# Designing a minibinder for a dioxygenase beta subunit

An arginine on a helix stands out at this site, offering a positive charge to pair with and a long side chain to pack against. It belongs to the beta subunit of an aromatic-ring-hydroxylating dioxygenase from Acetobacteraceae, the target of a 93-residue minibinder.

Target sequence: MSAVLEAPAPALDPALASLVIQESALLDAWKLEEWLAMYAPVCAYWVPTEWDQASPHDTVSHIYDDRRLLETRVRRFRHAMFHAQKPPSRTVRLVTNLRAGPVPNSTLCSYEVAEFRNNRHRRYVGRATHEFEADGAGGWLISRKRFDMIDCDAVLDGISIIL

Starting binder: MKKLKVELNDGEYAEALYGPDFVDLQRPDGFDSYFGFPFKDESEMIANALWIIILSLDVSEDSPLYVYDEDGNEVEETILEEYLEEYGVEFDN

Predicted complex (target, then binder):
Amino acid sequence: MSAVLEAPAPALDPALASLVIQESALLDAWKLEEWLAMYAPVCAYWVPTEWDQASPHDTVSHIYDDRRLLETRVRRFRHAMFHAQKPPSRTVRLVTNLRAGPVPNSTLCSYEVAEFRNNRHRRYVGRATHEFEADGAGGWLISRKRFDMIDCDAVLDGISIIL
Amino acid sequence: MKKLKVELNDGEYAEALYGPDFVDLQRPDGFDSYFGFPFKDESEMIANALWIIILSLDVSEDSPLYVYDEDGNEVEETILEEYLEEYGVEFDN
């Protein structure tokens, strides 16, 4: 018998778990400004092209946004939806196996975005990691989101939604 | 391949490869990002690329923009204003 028991795995903070679920609901509802408000002033949003890629700087990414690029992404969708996007995508996000992530104030989940548009189904499946920072008022902001898709190194036709 | 580069007066810039249904942007500070559209529109693809590149930069109202195509030719400012107004691009500066 070990003289020292291993520390239990960190418990999932229910406040962080609720924010992951809230993010998914806001994105499915196309409430993009409310979604963006969940993010910190300094943040990153990353969809890598390699499985278990260590750094966004090792190679190009599908998406590697700072806050300004996220703002651009939201504003561009608002323009596209107003003038050009018919019929709009319908999405549902499935968040499963939600647990404490590898660093403090982080979460990890199995994540799927199912999209239907123009009689075509698209699925984006993998692992999502979120990191959070305190907002100074007793709440949290997302400082990093990373989505590792299982087909990250395949040829992907245009990703036109926020994942 | 079609390409645009937008450069600010202080030398900051971003580039994008673009087509009728995508803009693939890269900044030299290592942020790079794909913007896909759910539609194809060859007549608007320059405006779409300009929107995304300009919005991705920290542009001030008083700062001139320098735009170059894939051949290195400077794009006229009057043409840029027409495209930006037609597609409702707004600057938050």
């Amino acid at each position: 018998m070990s003289a020292v028991l291993e520390a239990p795995a960190p418990a999932l903070d229910p406040a962080l778990a609720s924010l992951v679920i809230q993010e998914s609901a806001l994105l499915d509802a196309w409430k993009l400004e409310e979604w963006l408000a969940m993010y910190a002033p300094v943040c990153a949003y990353w969809v890598p092209t390699e499985w278990d890629q260590a750094s966004p700087h090792d190679t190009v990414s599908h998406i590697y946004d700072d806050r300004r690029l996220l703002e651009t992404r939201v504003r561009r969708f608002r323009h596209a939806m107003f003038h050009a996007q018919k019929p709009p995508s319908r999405t549902v996000r499935l968040v499963t196996n939600l647990r404490a992530g590898p660093v403090p104030n982080s979460t990890l989940c199995s994540y799927e975005v199912a999209e239907f548009r123009n009689n075509r189904h698209r699925r984006y499946v993998g692992r999502a990691t979120h990191e959070f920072e305190a907002d100074g008022a007793g709440g949290w902001l997302i400082s990093r989101k990373r989505f590792d898709m299982i087909d990250c190194d395949a040829v992907l036709d245009g990703i036109s939604i926020i994942l | 391949m079609k390409k645009l580069k937008v450069e600010l007066n202080d030398g900051e810039y971003a580039e994008a490869l673009y087509g009728p249904d995508f803009v693939d942007l890269q900044r030299p500070d290592g942020f790079d990002s794909y913007f896909g559209f759910p539609f194809k529109d060859e007549s608007e693809m320059i405006a779409n690329a300009l929107w995304i590149i300009i919005l991705s930069l920290d542009v001030s109202e008083d700062s001139p923009l320098y735009v170059y195509d894939e051949d290195g030719n400077e794009v006229e400012e009057t043409i840029l204003e027409e495209y930006l107004e037609e597609y409702g691009v707004e600057f938050d500066n």

That arginine is the target's Arg76, which has Arg68, Arg73 and Arg75 as helical neighbours. Nearby lie a target strand carrying His62 and Tyr64 and a loop running from Asp157 to Ser160. All structures and binding changes here come from computation, not experiment. Every mutation is in the binder, and each mutant is compared with the baseline, the best design so far.

## Tyrosine 34 to aspartate, leucine 57 to arginine

Do these mutations make the binder stick better? No, predicted binding is far worse, with no reliable pose.

In the baseline, Tyr34 on the binder's fourth strand pairs its backbone with target His62 and packs against target Gly158. Aspartate removes the ring and adds charge. Loop residue Leu57 only grazes target Arg68, which an arginine might repel. Either mutation could be responsible.

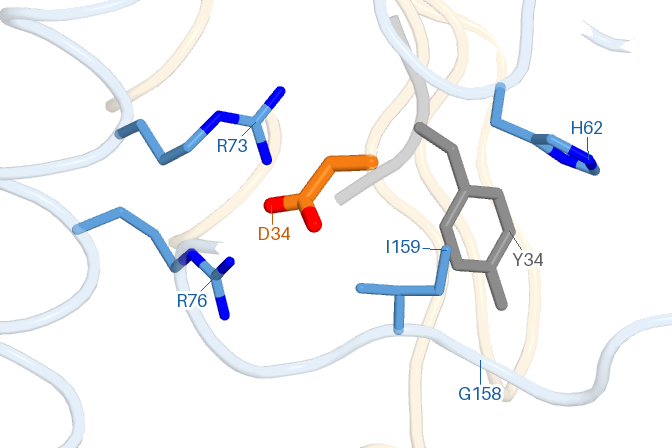
Tyrosine 34 to aspartate, overlaid on the baseline pose near target His62 and Gly158, with the old side chain gray, the new one orange and target residues blue. The close-ups each come from a single predicted structure, whose polar contacts are dashed; the text follows the consensus of the predictions, so the two can differ.

## Phenylalanine 35 to glutamate, leucine 55 to tyrosine, leucine 57 to methionine, aspartate 58 to lysine

Does this mutant lose or gain affinity? It is predicted to lose a great deal, and no convincing complex forms.

Strand residue Phe35 normally lies against target Thr72, Arg73 and Arg76, and helical Leu55 against Thr72. Glutamate gives up the aromatic surface, while Lys58 turns a salt bridge with target Arg68 into possible repulsion. The individual costs cannot be separated.

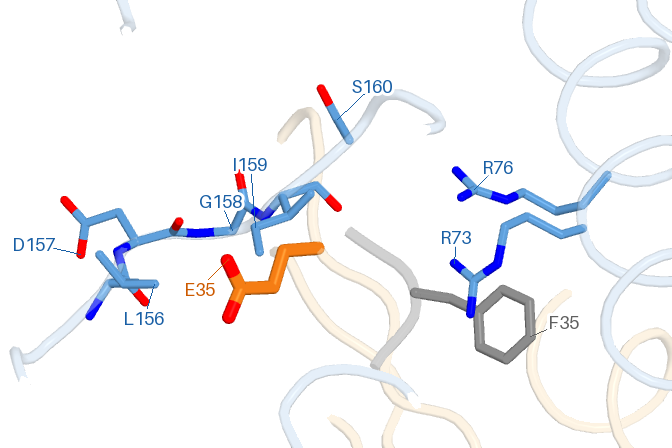
Phenylalanine 35 to glutamate, overlaid on the baseline pose near target Arg73 and Arg76.

## Serine 33 to tyrosine, tyrosine 34 to threonine, phenylalanine 35 to glutamate, proline 38 to leucine

Is the association less stable with these mutations? Yes, it is predicted to be much less stable, leaving the binder's position uncertain.

The small Ser33 hydrogen-bonds to target Asp65 and Arg73, where tyrosine may not fit. The same strand loses its rings at 34 and 35, and the following loop loses Pro38, which rests on target Gln85, Arg117 and Ser160.

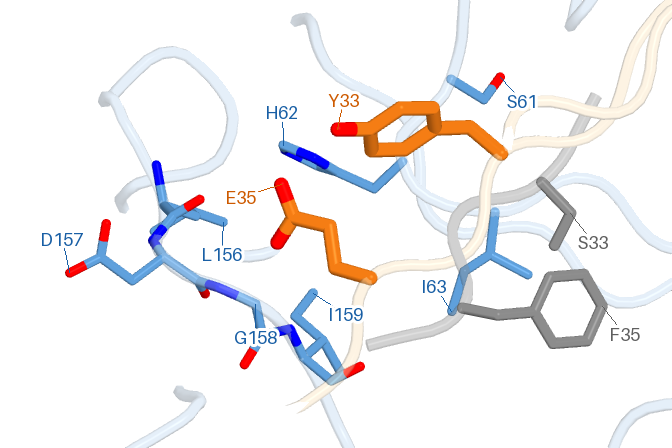
Phenylalanine 35 to glutamate and serine 33 to tyrosine, overlaid on the baseline pose near target His62 and Ile159.

## Arginine 27 to lysine, tyrosine 34 to phenylalanine

If the baseline acquires this pair, which way does binding move? Sharply downward in the prediction, which settles on no trustworthy pose.

Arg27, on the binder's third strand, forms a salt bridge with target Asp66. Lysine keeps that charge and Phe34 keeps its ring, so the old contacts do not explain so large a loss.

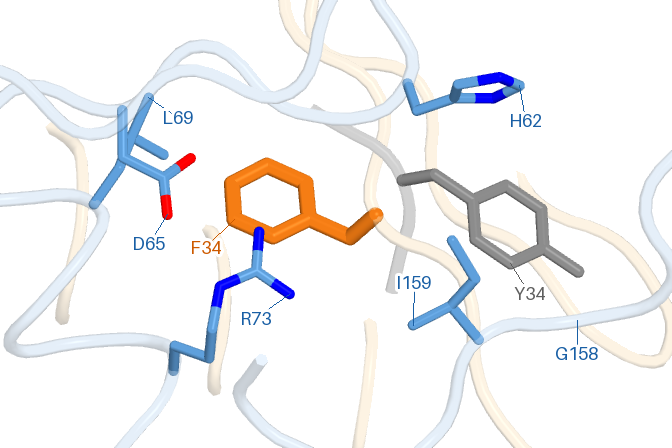
Tyrosine 34 to phenylalanine, overlaid on the baseline pose near target His62 and Gly158.

## Phenylalanine 31 to tryptophan, phenylalanine 37 to valine

How do these mutations affect binding? Very unfavourably: the model cannot place the binder with confidence.

Strand residue Phe31 fits against target Tyr64, Asp65 and Asp66, and tryptophan may be too bulky there. Valine also shortens loop residue 37, which leans on target Arg76.

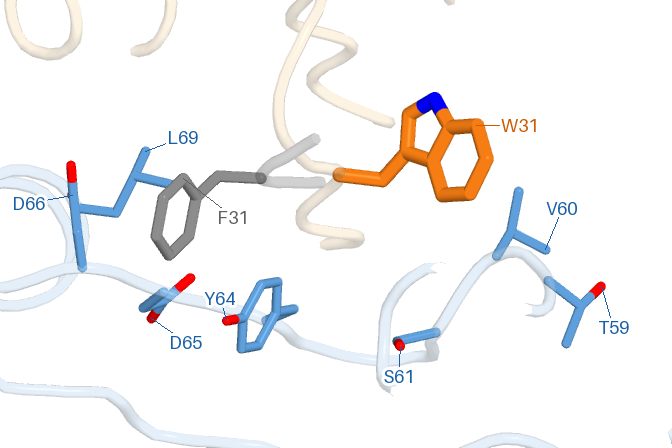
Phenylalanine 31 to tryptophan, overlaid on the baseline pose near target Tyr64, Asp65 and Asp66.

## Aspartate 32 to asparagine, phenylalanine 37 to methionine

Does this mutant stick better? No, predicted binding stays roughly where it was, and the baseline is unchanged.

Asn32 preserves the hydrogen bonds to the backbone of target Ser61 and Tyr64, so the charge seems dispensable. Met37 still touches target Arg76. The binder's Pro38 loses contact with target Arg117 and Ser160 at little apparent cost.

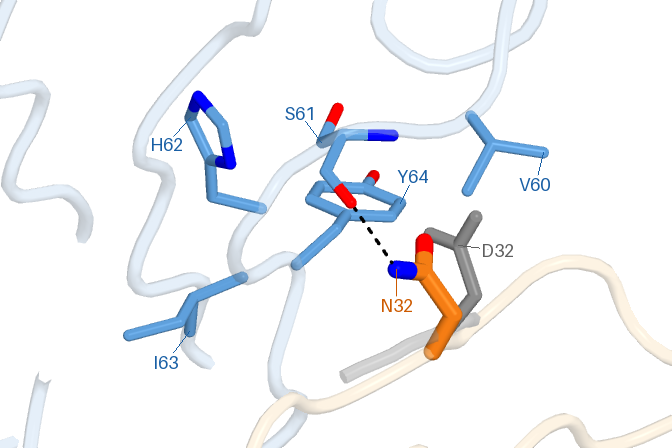
Aspartate 32 to asparagine beside target Ser61 and Tyr64.

## Asparagine 48 to aspartate, leucine 55 to histidine

Is affinity lost or gained here? The prediction is a gain, and this mutant becomes the baseline.

Both positions lie on the binder's helix. Asn48 has no lasting target contact, whereas Asp48 forms a salt bridge with target Arg76. His55 keeps the backbone hydrogen bond to target Thr72, and its polar ring packs against and hydrogen-bonds to target Arg75. Both plausibly suit this positively charged surface.

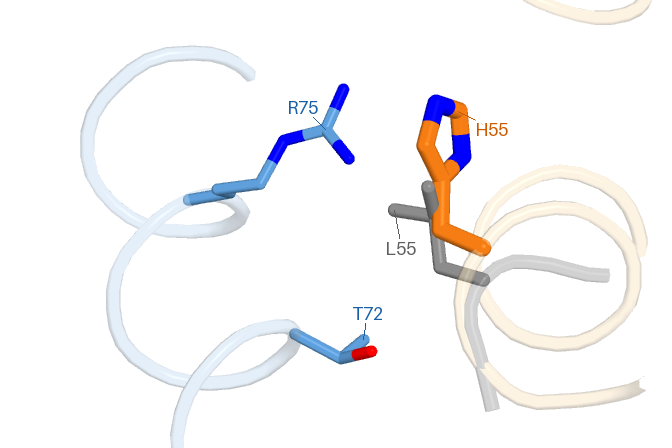
Leucine 55 to histidine beside target Thr72 and Arg75.

## Glycine 36 to alanine, serine 56 to threonine

Do these mutations destabilise the association? Yes, the computed complex is far less stable.

Ala36 touches target Gly158 but lacks the hydrogen bonds that the glycine backbone makes at the strand's end with target Arg76 and Ile159. Helical Thr56 keeps its bond to target Thr72 and adds contact with Leu69. The binder's Asp58 loses its salt bridge to target Arg68, so the added methyl groups may shift the fit.

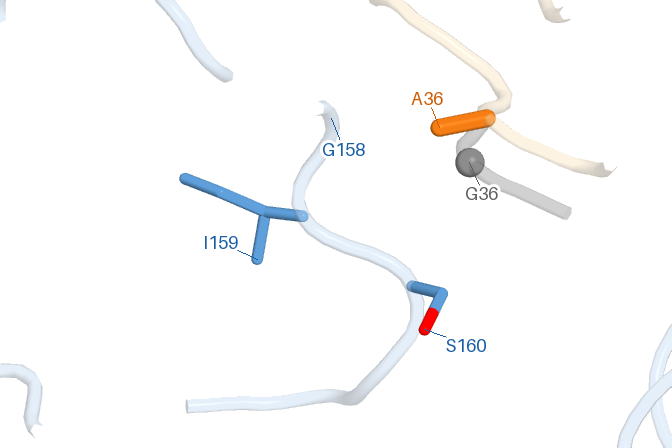
Glycine 36 to alanine beside target Gly158, Ile159 and Ser160.

## Tryptophan 51 to phenylalanine, leucine 57 to valine

Where would binding move with these two mutations? Upward, the model predicts, and both are carried forward.

Helical Phe51 covers target Arg75, Arg76 and His79 as tryptophan does, and Val57 keeps the backbone bond to target Arg68. The binder's Asp48 and His55 gain packing on target Arg76 and Thr72, respectively. Smaller side chains may let the helix settle more snugly.

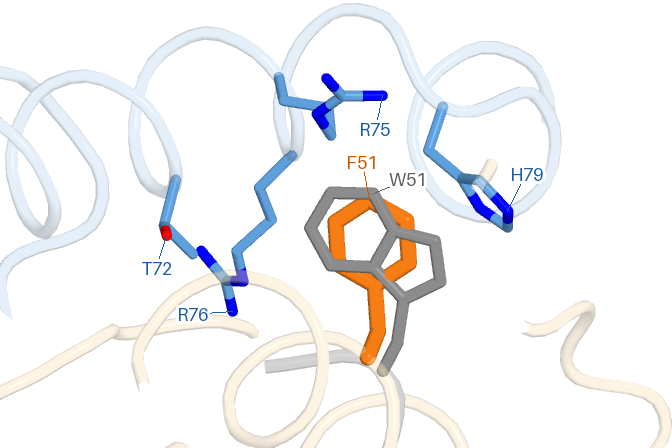
Tryptophan 51 to phenylalanine beside target Arg75, Arg76 and His79.

## Phenylalanine 35 to tyrosine, aspartate 48 to isoleucine

What effect does this pair have? A strongly unfavourable one is predicted, with no dependable pose.

Isoleucine cannot make the salt bridge to target Arg76, and tyrosine adds a hydroxyl to a ring nestled against the target helix. Either could disrupt the fit around that arginine.

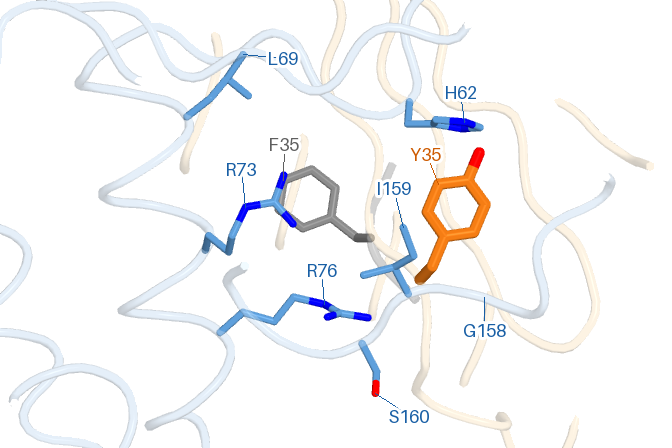
Phenylalanine 35 to tyrosine, overlaid on the baseline pose near target Leu69, Arg73 and Arg76.

## Aspartate 21 to glutamine, aspartate 24 to histidine, aspartate 32 to asparagine, tyrosine 34 to glutamine

Does the binder stick better with this set? Yes, predicted binding improves, and all four enter the baseline.

Loop residue Gln21 replaces a like-charge encounter with target Asp157 by hydrogen bonds to Asp157 and the Gly158 backbone. On the third strand, His24 reaches target Val60 and Ser61, where aspartate has no steady contact. Asn32 also engages both. Gln34 keeps the strand pairing and trades packing on target Gly158 for packing and a hydrogen bond with Ile159. Neutral polar side chains appear to suit this exposed backbone, though none earns the credit alone.

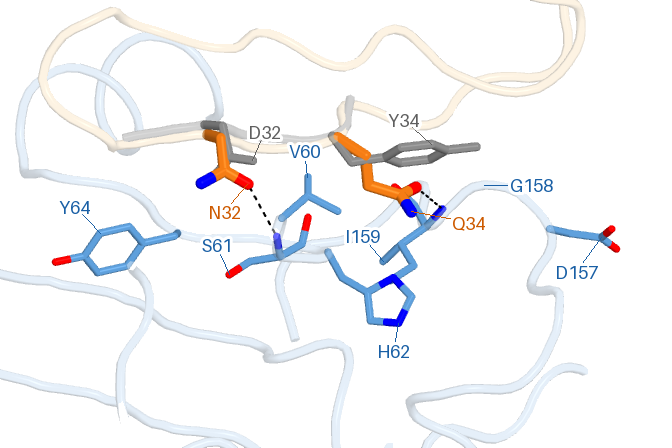
Tyrosine 34 to glutamine and aspartate 32 to asparagine beside target Val60, Ser61, His62 and Ile159.

## Phenylalanine 22 to tryptophan, valine 57 to isoleucine

Does affinity rise or fall with these mutations? It falls in the prediction.

Trp22, on the third strand, still rests on target Gly158, and Ile57 keeps the backbone bond to target Arg68. Some contacts appear elsewhere, but the binder's Arg27 and Phe35 lose target Leu69, and His55 loses a backbone bond to Arg68. The extra bulk may nudge the binder out of place.

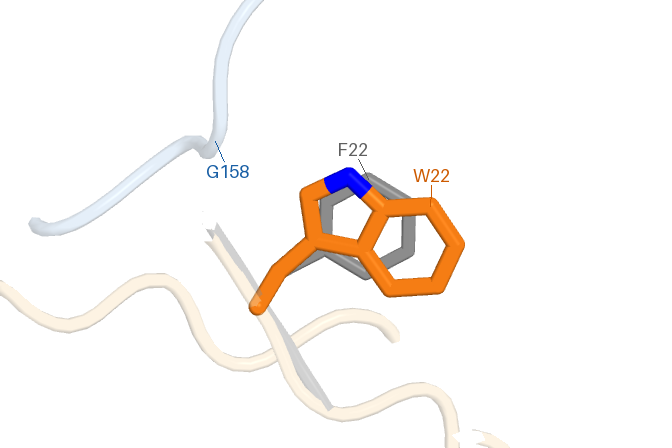
Phenylalanine 22 to tryptophan beside target Gly158.

## Glycine 36 to serine, phenylalanine 37 to tyrosine

Is this complex less stable? No, predicted stability is about the same, and neither mutation is kept.

Ser36 retains the backbone bond to target Arg76 and packs along target Gly158 to Ser160, perhaps offsetting its lost pairing with Ile159. Tyr37, like phenylalanine, only brushes the target. Glycine is therefore not the only workable residue at 36.

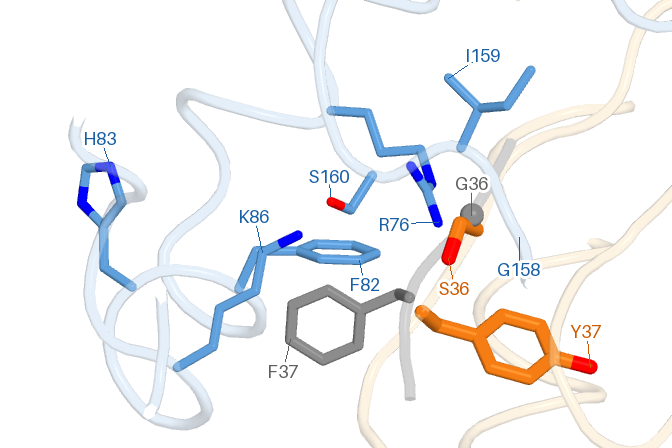
Glycine 36 to serine and phenylalanine 37 to tyrosine near target Arg76, Phe82 and Ile159.

## Glutamine 21 to aspartate, histidine 24 to aspartate, glutamine 34 to aspartate, aspartate 48 to glutamate

Which direction does binding take if the baseline acquires these? Downward, according to the model.

Glu48 preserves the salt bridge to target Arg76, making the aspartates likelier causes. Asp21 again brings negative charge near target Asp157, Asp24 loses target Val60 and Ser61, and Asp34 keeps its backbone bonds but loses target Ile159.

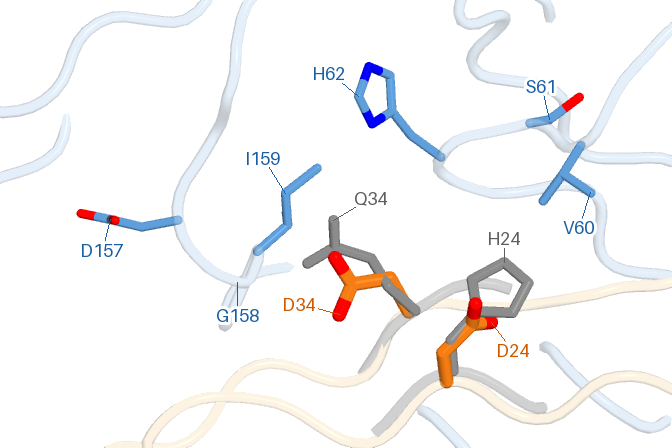
Glutamine 34 to aspartate and histidine 24 to aspartate near target Val60, Ser61, His62 and Ile159.

## Leucine 25 to serine, arginine 27 to methionine

What do these mutations do to binding? Predicted binding suffers greatly.

On the third strand, Met27 still touches target Leu69 but cannot form the salt bridge with Asp66, and Ser25 gives up a faint contact with Leu69. The binder's Phe35 also loses target Leu69 and Thr72, suggesting a wider loosening.

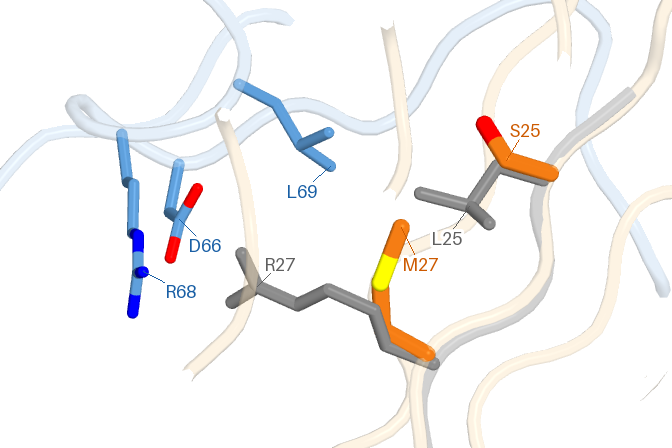
Arginine 27 to methionine and leucine 25 to serine near target Asp66, Arg68 and Leu69.

## What this target wants from a binder

The best design combines Gln21, His24, Asn32, Gln34, Asp48, Phe51, His55 and Val57. Its modelled interface is confident, and its predicted binding is far better than at the start.

Final binder: MKKLKVELNDGEYAEALYGPQFVHLQRPDGFNSQFGFPFKDESEMIADALFIIIHSVDVSEDSPLYVYDEDGNEVEETILEEYLEEYGVEFDN

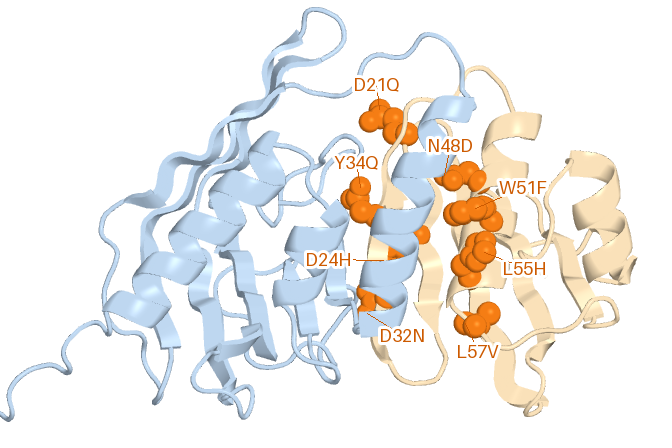
The final complex, with the target pale blue, the binder pale orange and side chains that differ from the start as orange spheres.

The predictions favour a binder strand that pairs with target His62 and Tyr64, with phenylalanine at 31 and 35 for packing, a small hydrogen-bonding serine at 33, and glycine or serine at 36. Neutral polar side chains at binder positions 21, 24 and 34 suit the target's loops, while 37 accepts methionine or tyrosine.

Along the target helix, the favoured designs offer acidic residues at 48, 58 and 92 for target Arg76, Arg68 and Arg75, respectively, with compact Phe51, His55 and Val57 alongside. The binder's Arg27 complements target Asp66.

The predictions discourage aspartate at binder positions 21, 24 and 34, tryptophan at 22 or 31, replacing Phe35, and disturbing the salt bridges. Because mutations always come in groups here, each single-position preference remains an inference.